# Nanobody substitutions against a Shewanella RelE family toxin

The target was a type II toxin-antitoxin system RelE family toxin from Shewanella.

Target sequence: MALSVNWSNSARRQLKAIDTKFKSAILADIDLLSNKQTTGLDICKMMKAKDTFRIRVGDYRIVFVYTRTEPKAIYIEAIGSRGDVYK

Starting nanobody, numbered sequentially along the chain: QVQLVESGGGLVQAGGSLRLSCAASGRTFDIYYMGWFRQAPGKEREFVAVVDIDLGGTDYAHSVKGRFTISRDNAKNTVYLQMNSLKPEDTAVYYCAVRASSSDGSRYWYWGQGTQVTVSS

This is the structural model for those sequences.
């Protein structure tokens, strides 16, 4: 079953600002994530933050939280270049 | 509540490889992460690698990145650590670890007994 995907206001604004070419790649990877088709994704667990992960897409990072309580869900917290997401 | 069985440790020459295995049993449905830590004599236990059970996301200590690969068998609650290009500095007791919820909702690390890895020059 596909996971619900929720977007922070910050993440929505950040996506809007990204060039269309990279936006398409980011959205494709989020779609794969929502279907748990993660084999080809460069997913990192962020050990210093609870239930927080990132996906690398070229020079961009997608930071998300994955909740395991029902219903299981993905919360996209931030999207940005390498330096911008870790601030 | 969770039992961890480690294997694969041993003596290896520098530049060599070893593959560690860890099987989790018992109440495994509450496991979030599986991973490896290590402890050299006189040093604090340090993080090596972790994988998320559901999403497969991984993380590595900087000192092992590019040389070690964590993976898991989705069907068996088993995690592996492929250790390549081993160095004497990798000598340690390697502990399998799982992050899991207890009955009160708190999350704890649960530890295996450890397996010795010795890398000789």
């Amino acid at each position: 079953m596909a996971l619900s995907v929720n977007w922070s206001n910050s993440a929505r604004r950040q996506l809007k600002a990204i060039d269309t070419k990279f936006k398409s790649a980011i959205l494709a990877d989020i779609d794969l994530l929502s279907n748990k088709q993660t084999t080809g994704l460069d997913i990192c667990k962020m050990m210093k933050a609870k239930d927080t992960f990132r996906i690398r897409v070229g020079d961009y990072r997608i930071v998300f939280v994955y909740t395991r309580t029902e219903p299981k869900a993905i919360y996209i917290e931030a999207i940005g270049s390498r330096g911008d997401v870790y601030k | 509540q969770v039992q961890l069985v480690e294997s694969g440790g041993g003596l290896v020459q520098a530049g060599g490889s070893l593959r560690l295995s860890c099987a989790a049993s018992g109440r495994t449905f509450d496991i979030y992460y599986m991973g490896w830590f290590r402890q050299a004599p006189g040093k604090e236990r340090e993080f090596v690698a972790v994988v998320d059970i559901d999403l497969g996301g991984t993380d590595y200590a900087h000192s092992v990145k590019g040389r070690f690969t964590i993976s898991r068998d989705n069907a068996k609650n088993t995690v592996y650590l492929q250790m390549n290009s081993l160095k004497p500095e990798d000598t340690a007791v390697y502990y399998c670890a799982v992050r899991a919820s207890s009955s009160d909702g708190s999350r704890y690390w649960y530890w295996g007994q450890g397996t010795q890895v010795t890398v000789s020059s």

All structures were computed, and every binding outcome is a prediction drawn from a modelled interface, not a measurement.

## Candidate 1: Y32G + L55E + D59Q

With Y32G + L55E + D59Q, the binder's predicted hold on the target loosened, and no reliable pose emerged. In the parent sequence, here the starting design, CDR1 residue Y32 lay against target R68 and CDR2 residue D59 against target M47. L55, also in CDR2, occupied a hydrophobic patch formed by target L33, F53, F64 and Y66. Burying a carboxylate there would plausibly be costly, although the substitutions were not separated.

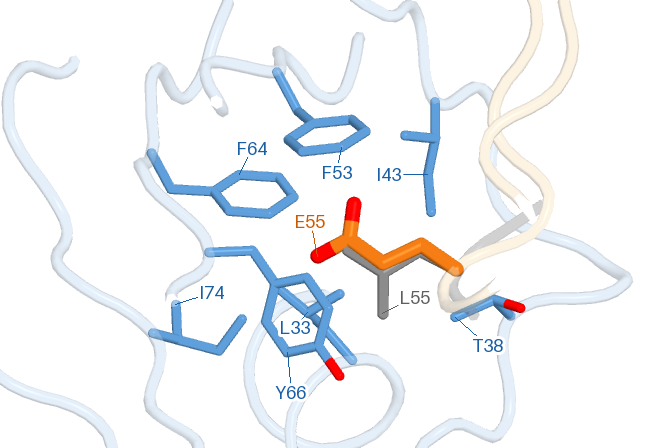
L55E overlaid on the parent pose near target L33, F53, F64 and Y66, with the old side chain gray, the new one orange and target residues blue. These views use one predicted model apiece and draw its polar contacts as dashes; a bond that most other predictions lack is treated as absent in the text.

## Candidate 2: V50P + L55T + D59E

The V50P + L55T + D59E variant's affinity probably sank below that of the parent sequence, and its placement was uncertain. Binder V50 and D59 had both touched target M47. Proline may have distorted the strand leading into CDR2, while the small, polar threonine may have underfilled the hydrophobic patch.

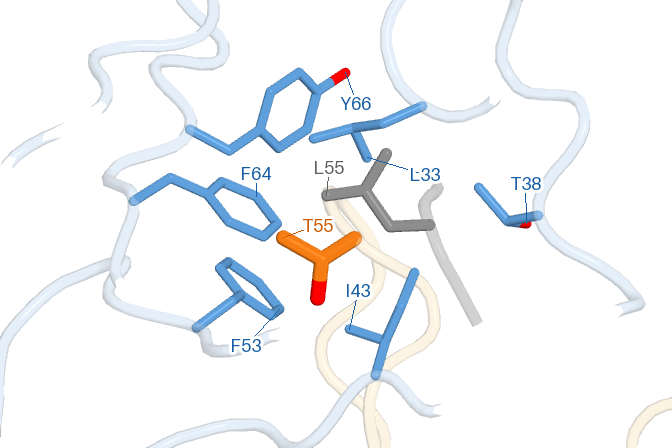
L55T overlaid on the parent pose near target L33, F53, F64 and Y66.

## Candidate 3: D52N

Judged against the parent sequence, the D52N variant's predicted hold was looser, with no dependable pose. CDR2 residue D52 had rested on target F53 and formed a salt bridge with target R68. Asparagine has nearly the same shape but is neutral, which suggested that the negative charge mattered.

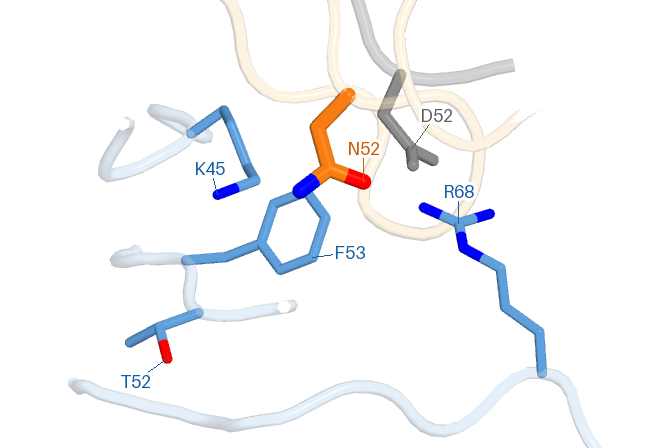
D52N overlaid on the parent pose near target F53 and R68.

## Candidate 4: V50L + L55M + D59A

V50L + L55M + D59A left predicted affinity about the same, but the binder docked differently. Binder L50 met target L32 instead of M47, M55 left the hydrophobic patch and grazed target T39, and A59 brushed target N35 and Q37. The result therefore said little about these side chains at the original site, and the parent sequence was kept.

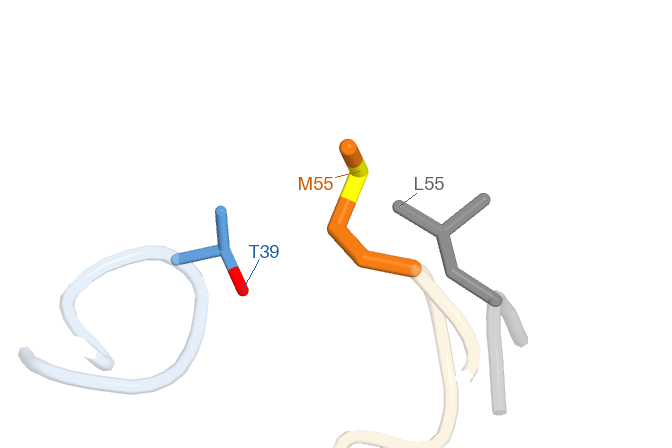
L55M near target T39, with the old binder overlaid on the new pose.

## Candidate 5: R107E

With R107E, the modelled hold on the target tightened. CDR3 residue R107 had formed a salt bridge with target D51 while sitting close to the positive target K50. Glutamate reversed both relationships, pairing with K50 and lying near the like-charged D51. Complementing the lysine was apparently worth more at this loop. The variant became the parent sequence.

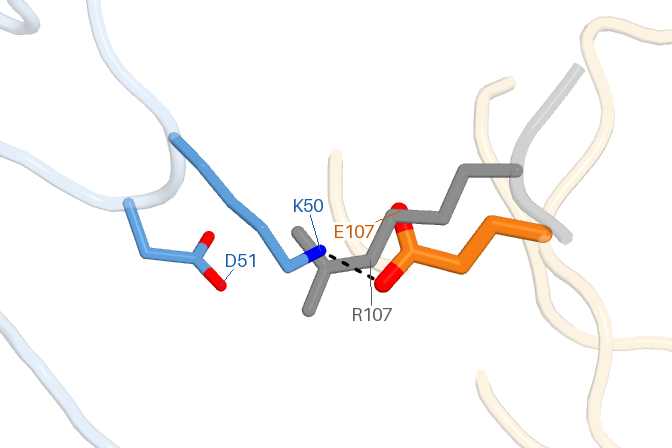
R107E beside target K50 and D51.

## Candidate 6: D52F + D54W + T58N

The D52F + D54W + T58N variant's affinity probably fell far below that of the parent sequence, and it could not be placed reliably. Both binder aspartates had paired with target R68, D54 had also hydrogen-bonded to target Y66, and T58 had bonded backbone to backbone with target K45. The aromatic residues removed those charges and added bulk, either of which could have disrupted CDR2 docking.

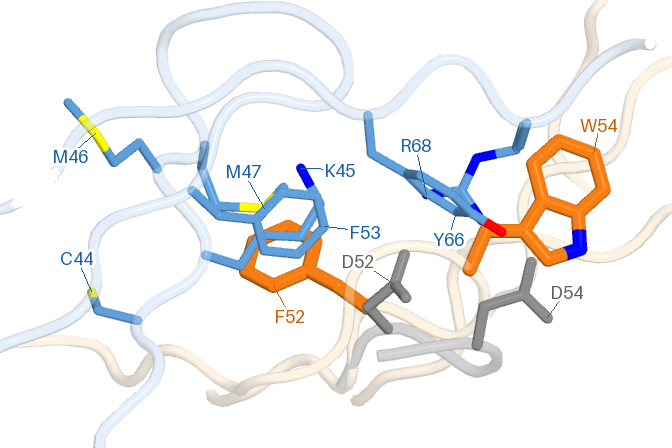
D54W + D52F overlaid on the parent pose near target K45, F53, Y66 and R68.

## Candidate 7: Y32E

Relative to the parent sequence, the Y32E variant's predicted hold was neither firmer nor looser. Glutamate lay against target R68 as tyrosine had, but formed no salt bridge and came near the negative target D51. The aromatic ring thus seemed dispensable. The substitution was not retained at this step.

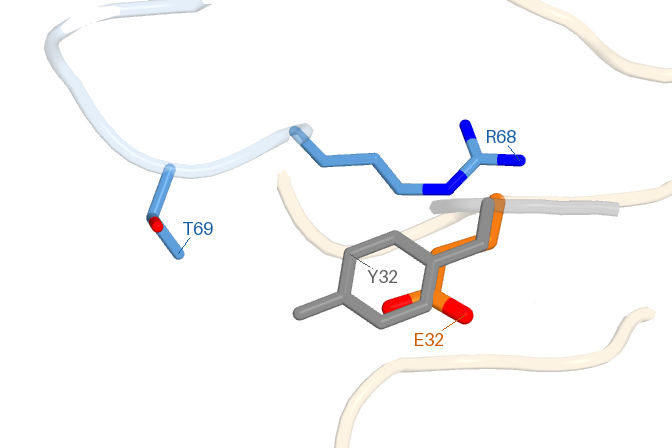
Y32E beside target R68 and T69.

## Candidate 8: G57R

The G57R substitution severely compromised predicted affinity and left the pose unresolved. CDR2 residue G57 had made only glancing contact with target I43, K45 and F53. Arginine probably found no room so close to the target's strands, and would also have brought positive charge toward K45.

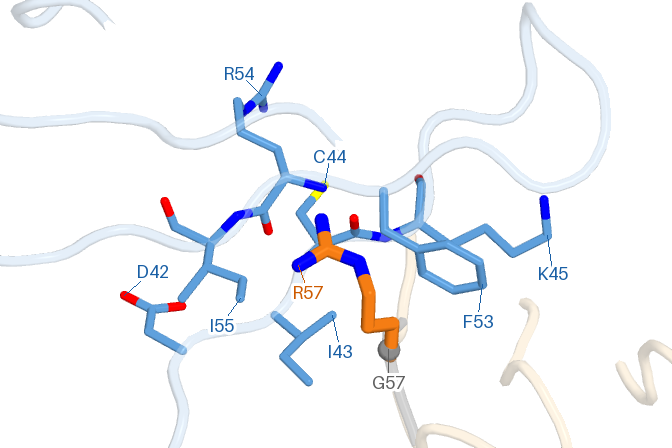
G57R overlaid on the parent pose near target I43, K45, F53 and R54.

## Candidate 9: Y33P + D52T + L55P

With Y33P + D52T + L55P, the predicted hold loosened sharply, and no credible complex was obtained. CDR1 residue Y33 had hydrogen-bonded to target K45 and D51, and the backbone of binder L55 to target T38. Prolines may have reshaped both loops, while threonine could not replace the charge that binder D52 offered target R68.

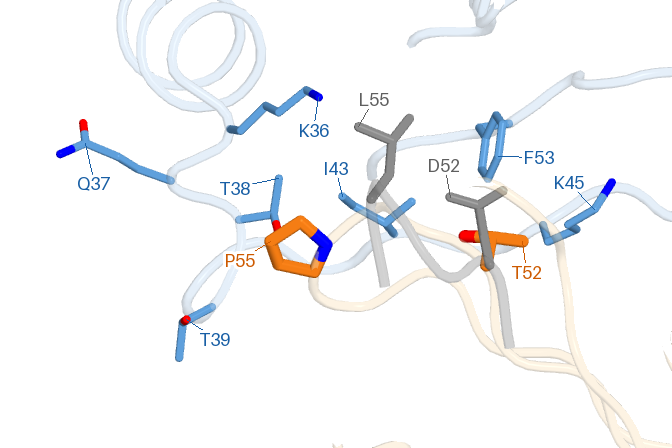
L55P + D52T overlaid on the parent pose near target T38, I43, K45 and F53.

## Candidate 10: Y32I + D52N + L55F

The Y32I + D52N + L55F variant's affinity probably dropped far below that of the parent sequence, and its docking was uncertain. It included D52N, already unfavorable alone. Isoleucine beside target R68 or a rigid ring in the hydrophobic patch may have added to the loss, but neither was tested singly.

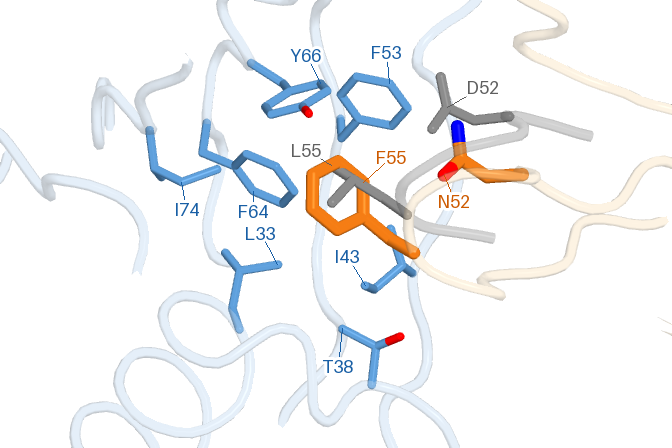
L55F + D52N with target L33, F53, F64 and Y66.

## Candidate 11: Y33E + L55M + D59S

Compared with the parent sequence, the Y33E + L55M + D59S variant's predicted hold was firmer. Binder E33 gave up the tyrosine's hydrogen bonds but stayed against target K45, whose charge it complemented. Binder M55 lost the backbone bond to target T38, yet filled the hydrophobic patch and also reached target K36, perhaps through its length and flexibility. Binder S59 kept the contact with target M47 without placing a charge against it. The gain could not be assigned to any one substitution, and all three were carried forward.

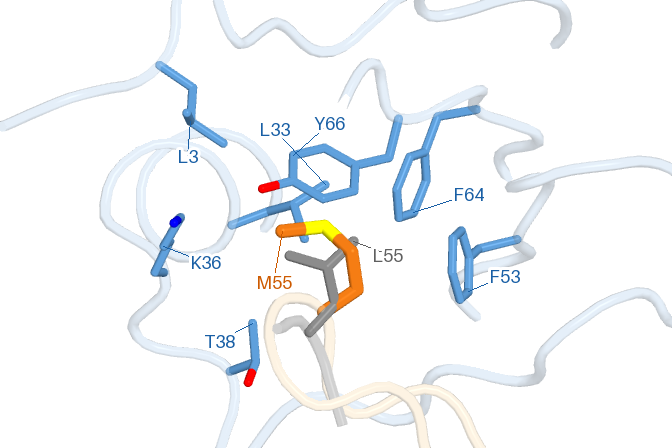
L55M among target L33, K36, F53, F64 and Y66.

## Candidate 12: D52V + D54I + M55I

D52V + D54I + M55I compromised predicted affinity. Binder V52 touched target K45 and F53 but lost the salt bridge to R68, and binder I54 traded the hydrogen bond to target Y66 for contact with K36. Binder I55 stayed in the patch and regained the backbone bond to target T38, but no longer reached L33. Binder E107 switched from target K50 to R68. Nonpolar packing apparently did not make up for the lost polar contacts.

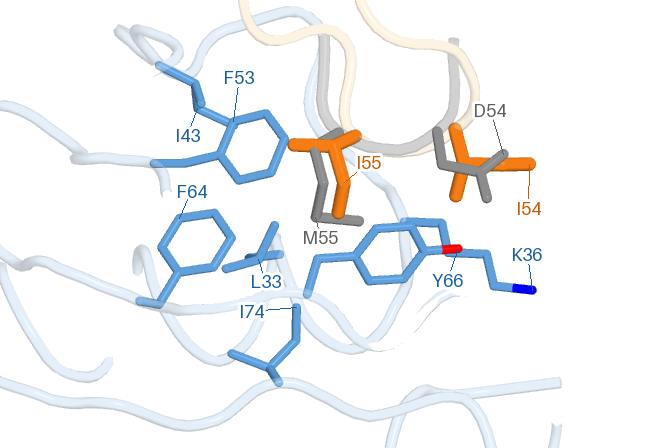
M55I + D54I near target L33, K36, F53, F64 and Y66.

## Candidate 13: S102T

With S102T, the predicted hold was essentially unchanged. Neither serine nor threonine at this CDR3 position made lasting contact with the target, so the added methyl group presumably had little to act on. The parent sequence was kept.

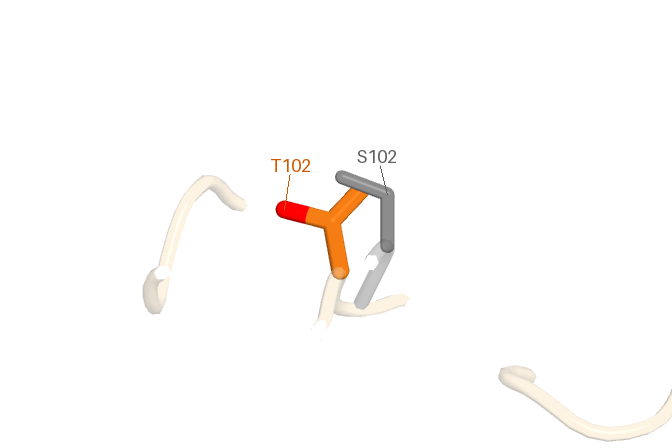
S102T, with no target residue close enough to be drawn.

## Candidate 14: Y32F + M55D + G57K

The Y32F + M55D + G57K variant's affinity probably sank far below that of the parent sequence, and no trustworthy pose was found. Phenylalanine removed only a hydroxyl near target R68. The likelier causes were aspartate in the hydrophobic patch and a long, positive lysine where glycine had skimmed target I43, C44, K45 and F53, as arginine had been in candidate 8.

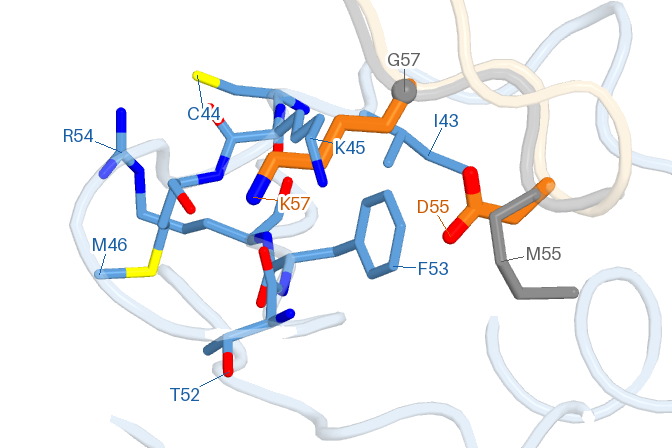
M55D + G57K overlaid on the parent pose near target I43, C44, K45 and F53.

## Candidate 15: D30S + Y32E + W109Y

Against the parent sequence, the D30S + Y32E + W109Y variant's modelled hold was firmer. Binder positions 30 (CDR1) and 109 (CDR3) had no persistent target contact before or after, and E32 lay against target R68 as Y32 had. Elsewhere, binder V50 gained contact with target K45, while binder E33 and R99 came near like charges at target D51 and K45, respectively. These contacts did not clearly explain the gain, and Y32E alone had made little difference earlier. The variant became the parent sequence.

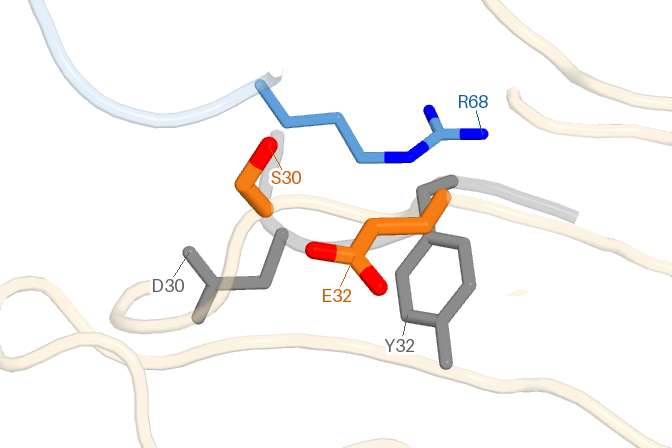
Y32E + D30S with target R68.

## Candidate 16: S59D

The S59D substitution greatly reduced predicted affinity. It restored the starting residue, which touched target M47 just as serine did, so the contacts alone did not account for the loss. A carboxylate may be costly to strip of water beside methionine, particularly in a binder that had become more acidic. Serine was retained.

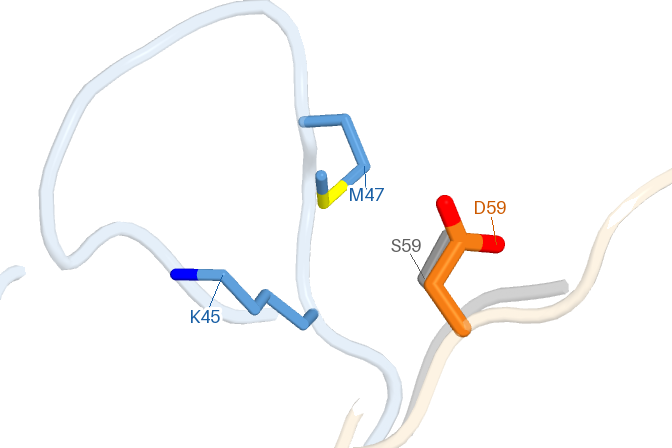
S59D beside target K45 and M47.

## Candidate 17: S59I

With S59I, the predicted hold loosened markedly, and the binder had no well-defined pose. Isoleucine might suit target M47 chemically, but its branched side chain probably crowded the site. Together with S59D, this suggested a preference for a small, uncharged residue, and serine again stayed.

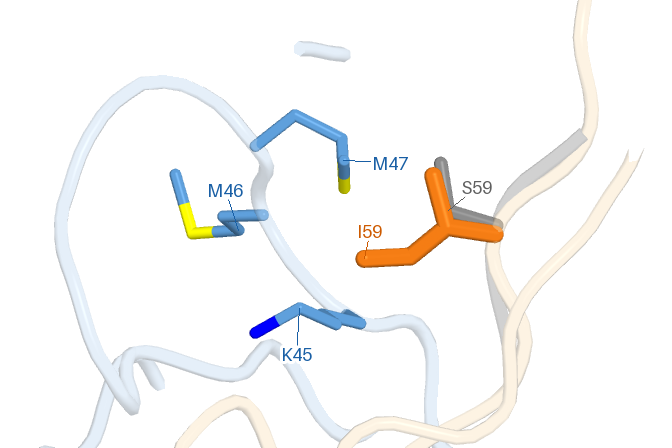
S59I overlaid on the parent pose near target K45, M46 and M47.

## The final design

The best design was candidate 15, carrying D30S + Y32E + Y33E + L55M + D59S + R107E + W109Y. It had a confidently modelled interface and was predicted to bind far better than the starting nanobody.

Final sequence: QVQLVESGGGLVQAGGSLRLSCAASGRTFSIEEMGWFRQAPGKEREFVAVVDIDMGGTSYAHSVKGRFTISRDNAKNTVYLQMNSLKPEDTAVYYCAVRASSSDGSEYYYWGQGTQVTVSS

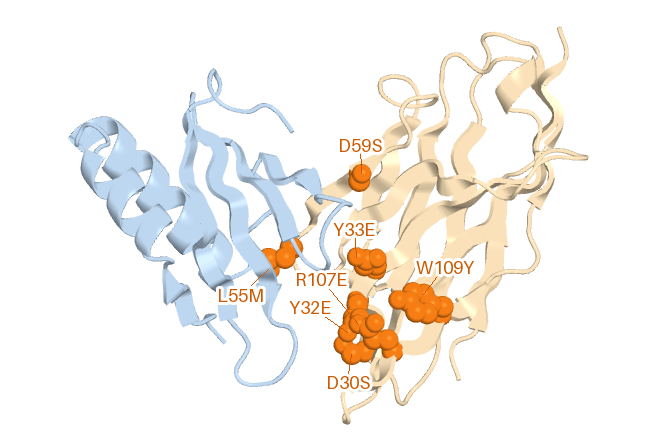
The final complex, with the target pale blue, the binder pale orange and side chains that differ from the start shown as orange spheres.

## What the predictions favored against this target

CDR2 carried most of the interface. The predictions favored an unbranched or leucine-like hydrophobic side chain at binder position 55, finally methionine, against target L33, F53, F64, Y66 and I74. Beside it, they favored keeping G57, with binder T58 bonding backbone to backbone along target I43 and K45. Target M47 was covered by binder F47, V50 and a small, neutral S59.

Around this core, the predictions favored acidic side chains facing the target's basic residues. In the final model, binder D52 paired with target R68, E107 with K50, E33 with K45, and D54 with K36 while also hydrogen-bonding to Y66. Single substitutions supported the charges at 52 and 107 most directly. Binder positions 32 and 102 tolerated the changes tested singly.

The predictions argued against removing the charge at binder position 52, placing a long basic residue at 57, or putting aspartate or isoleucine at 59. Acidic residues, threonine or proline at 55 also appeared unfavorable, although they were tested only in combinations.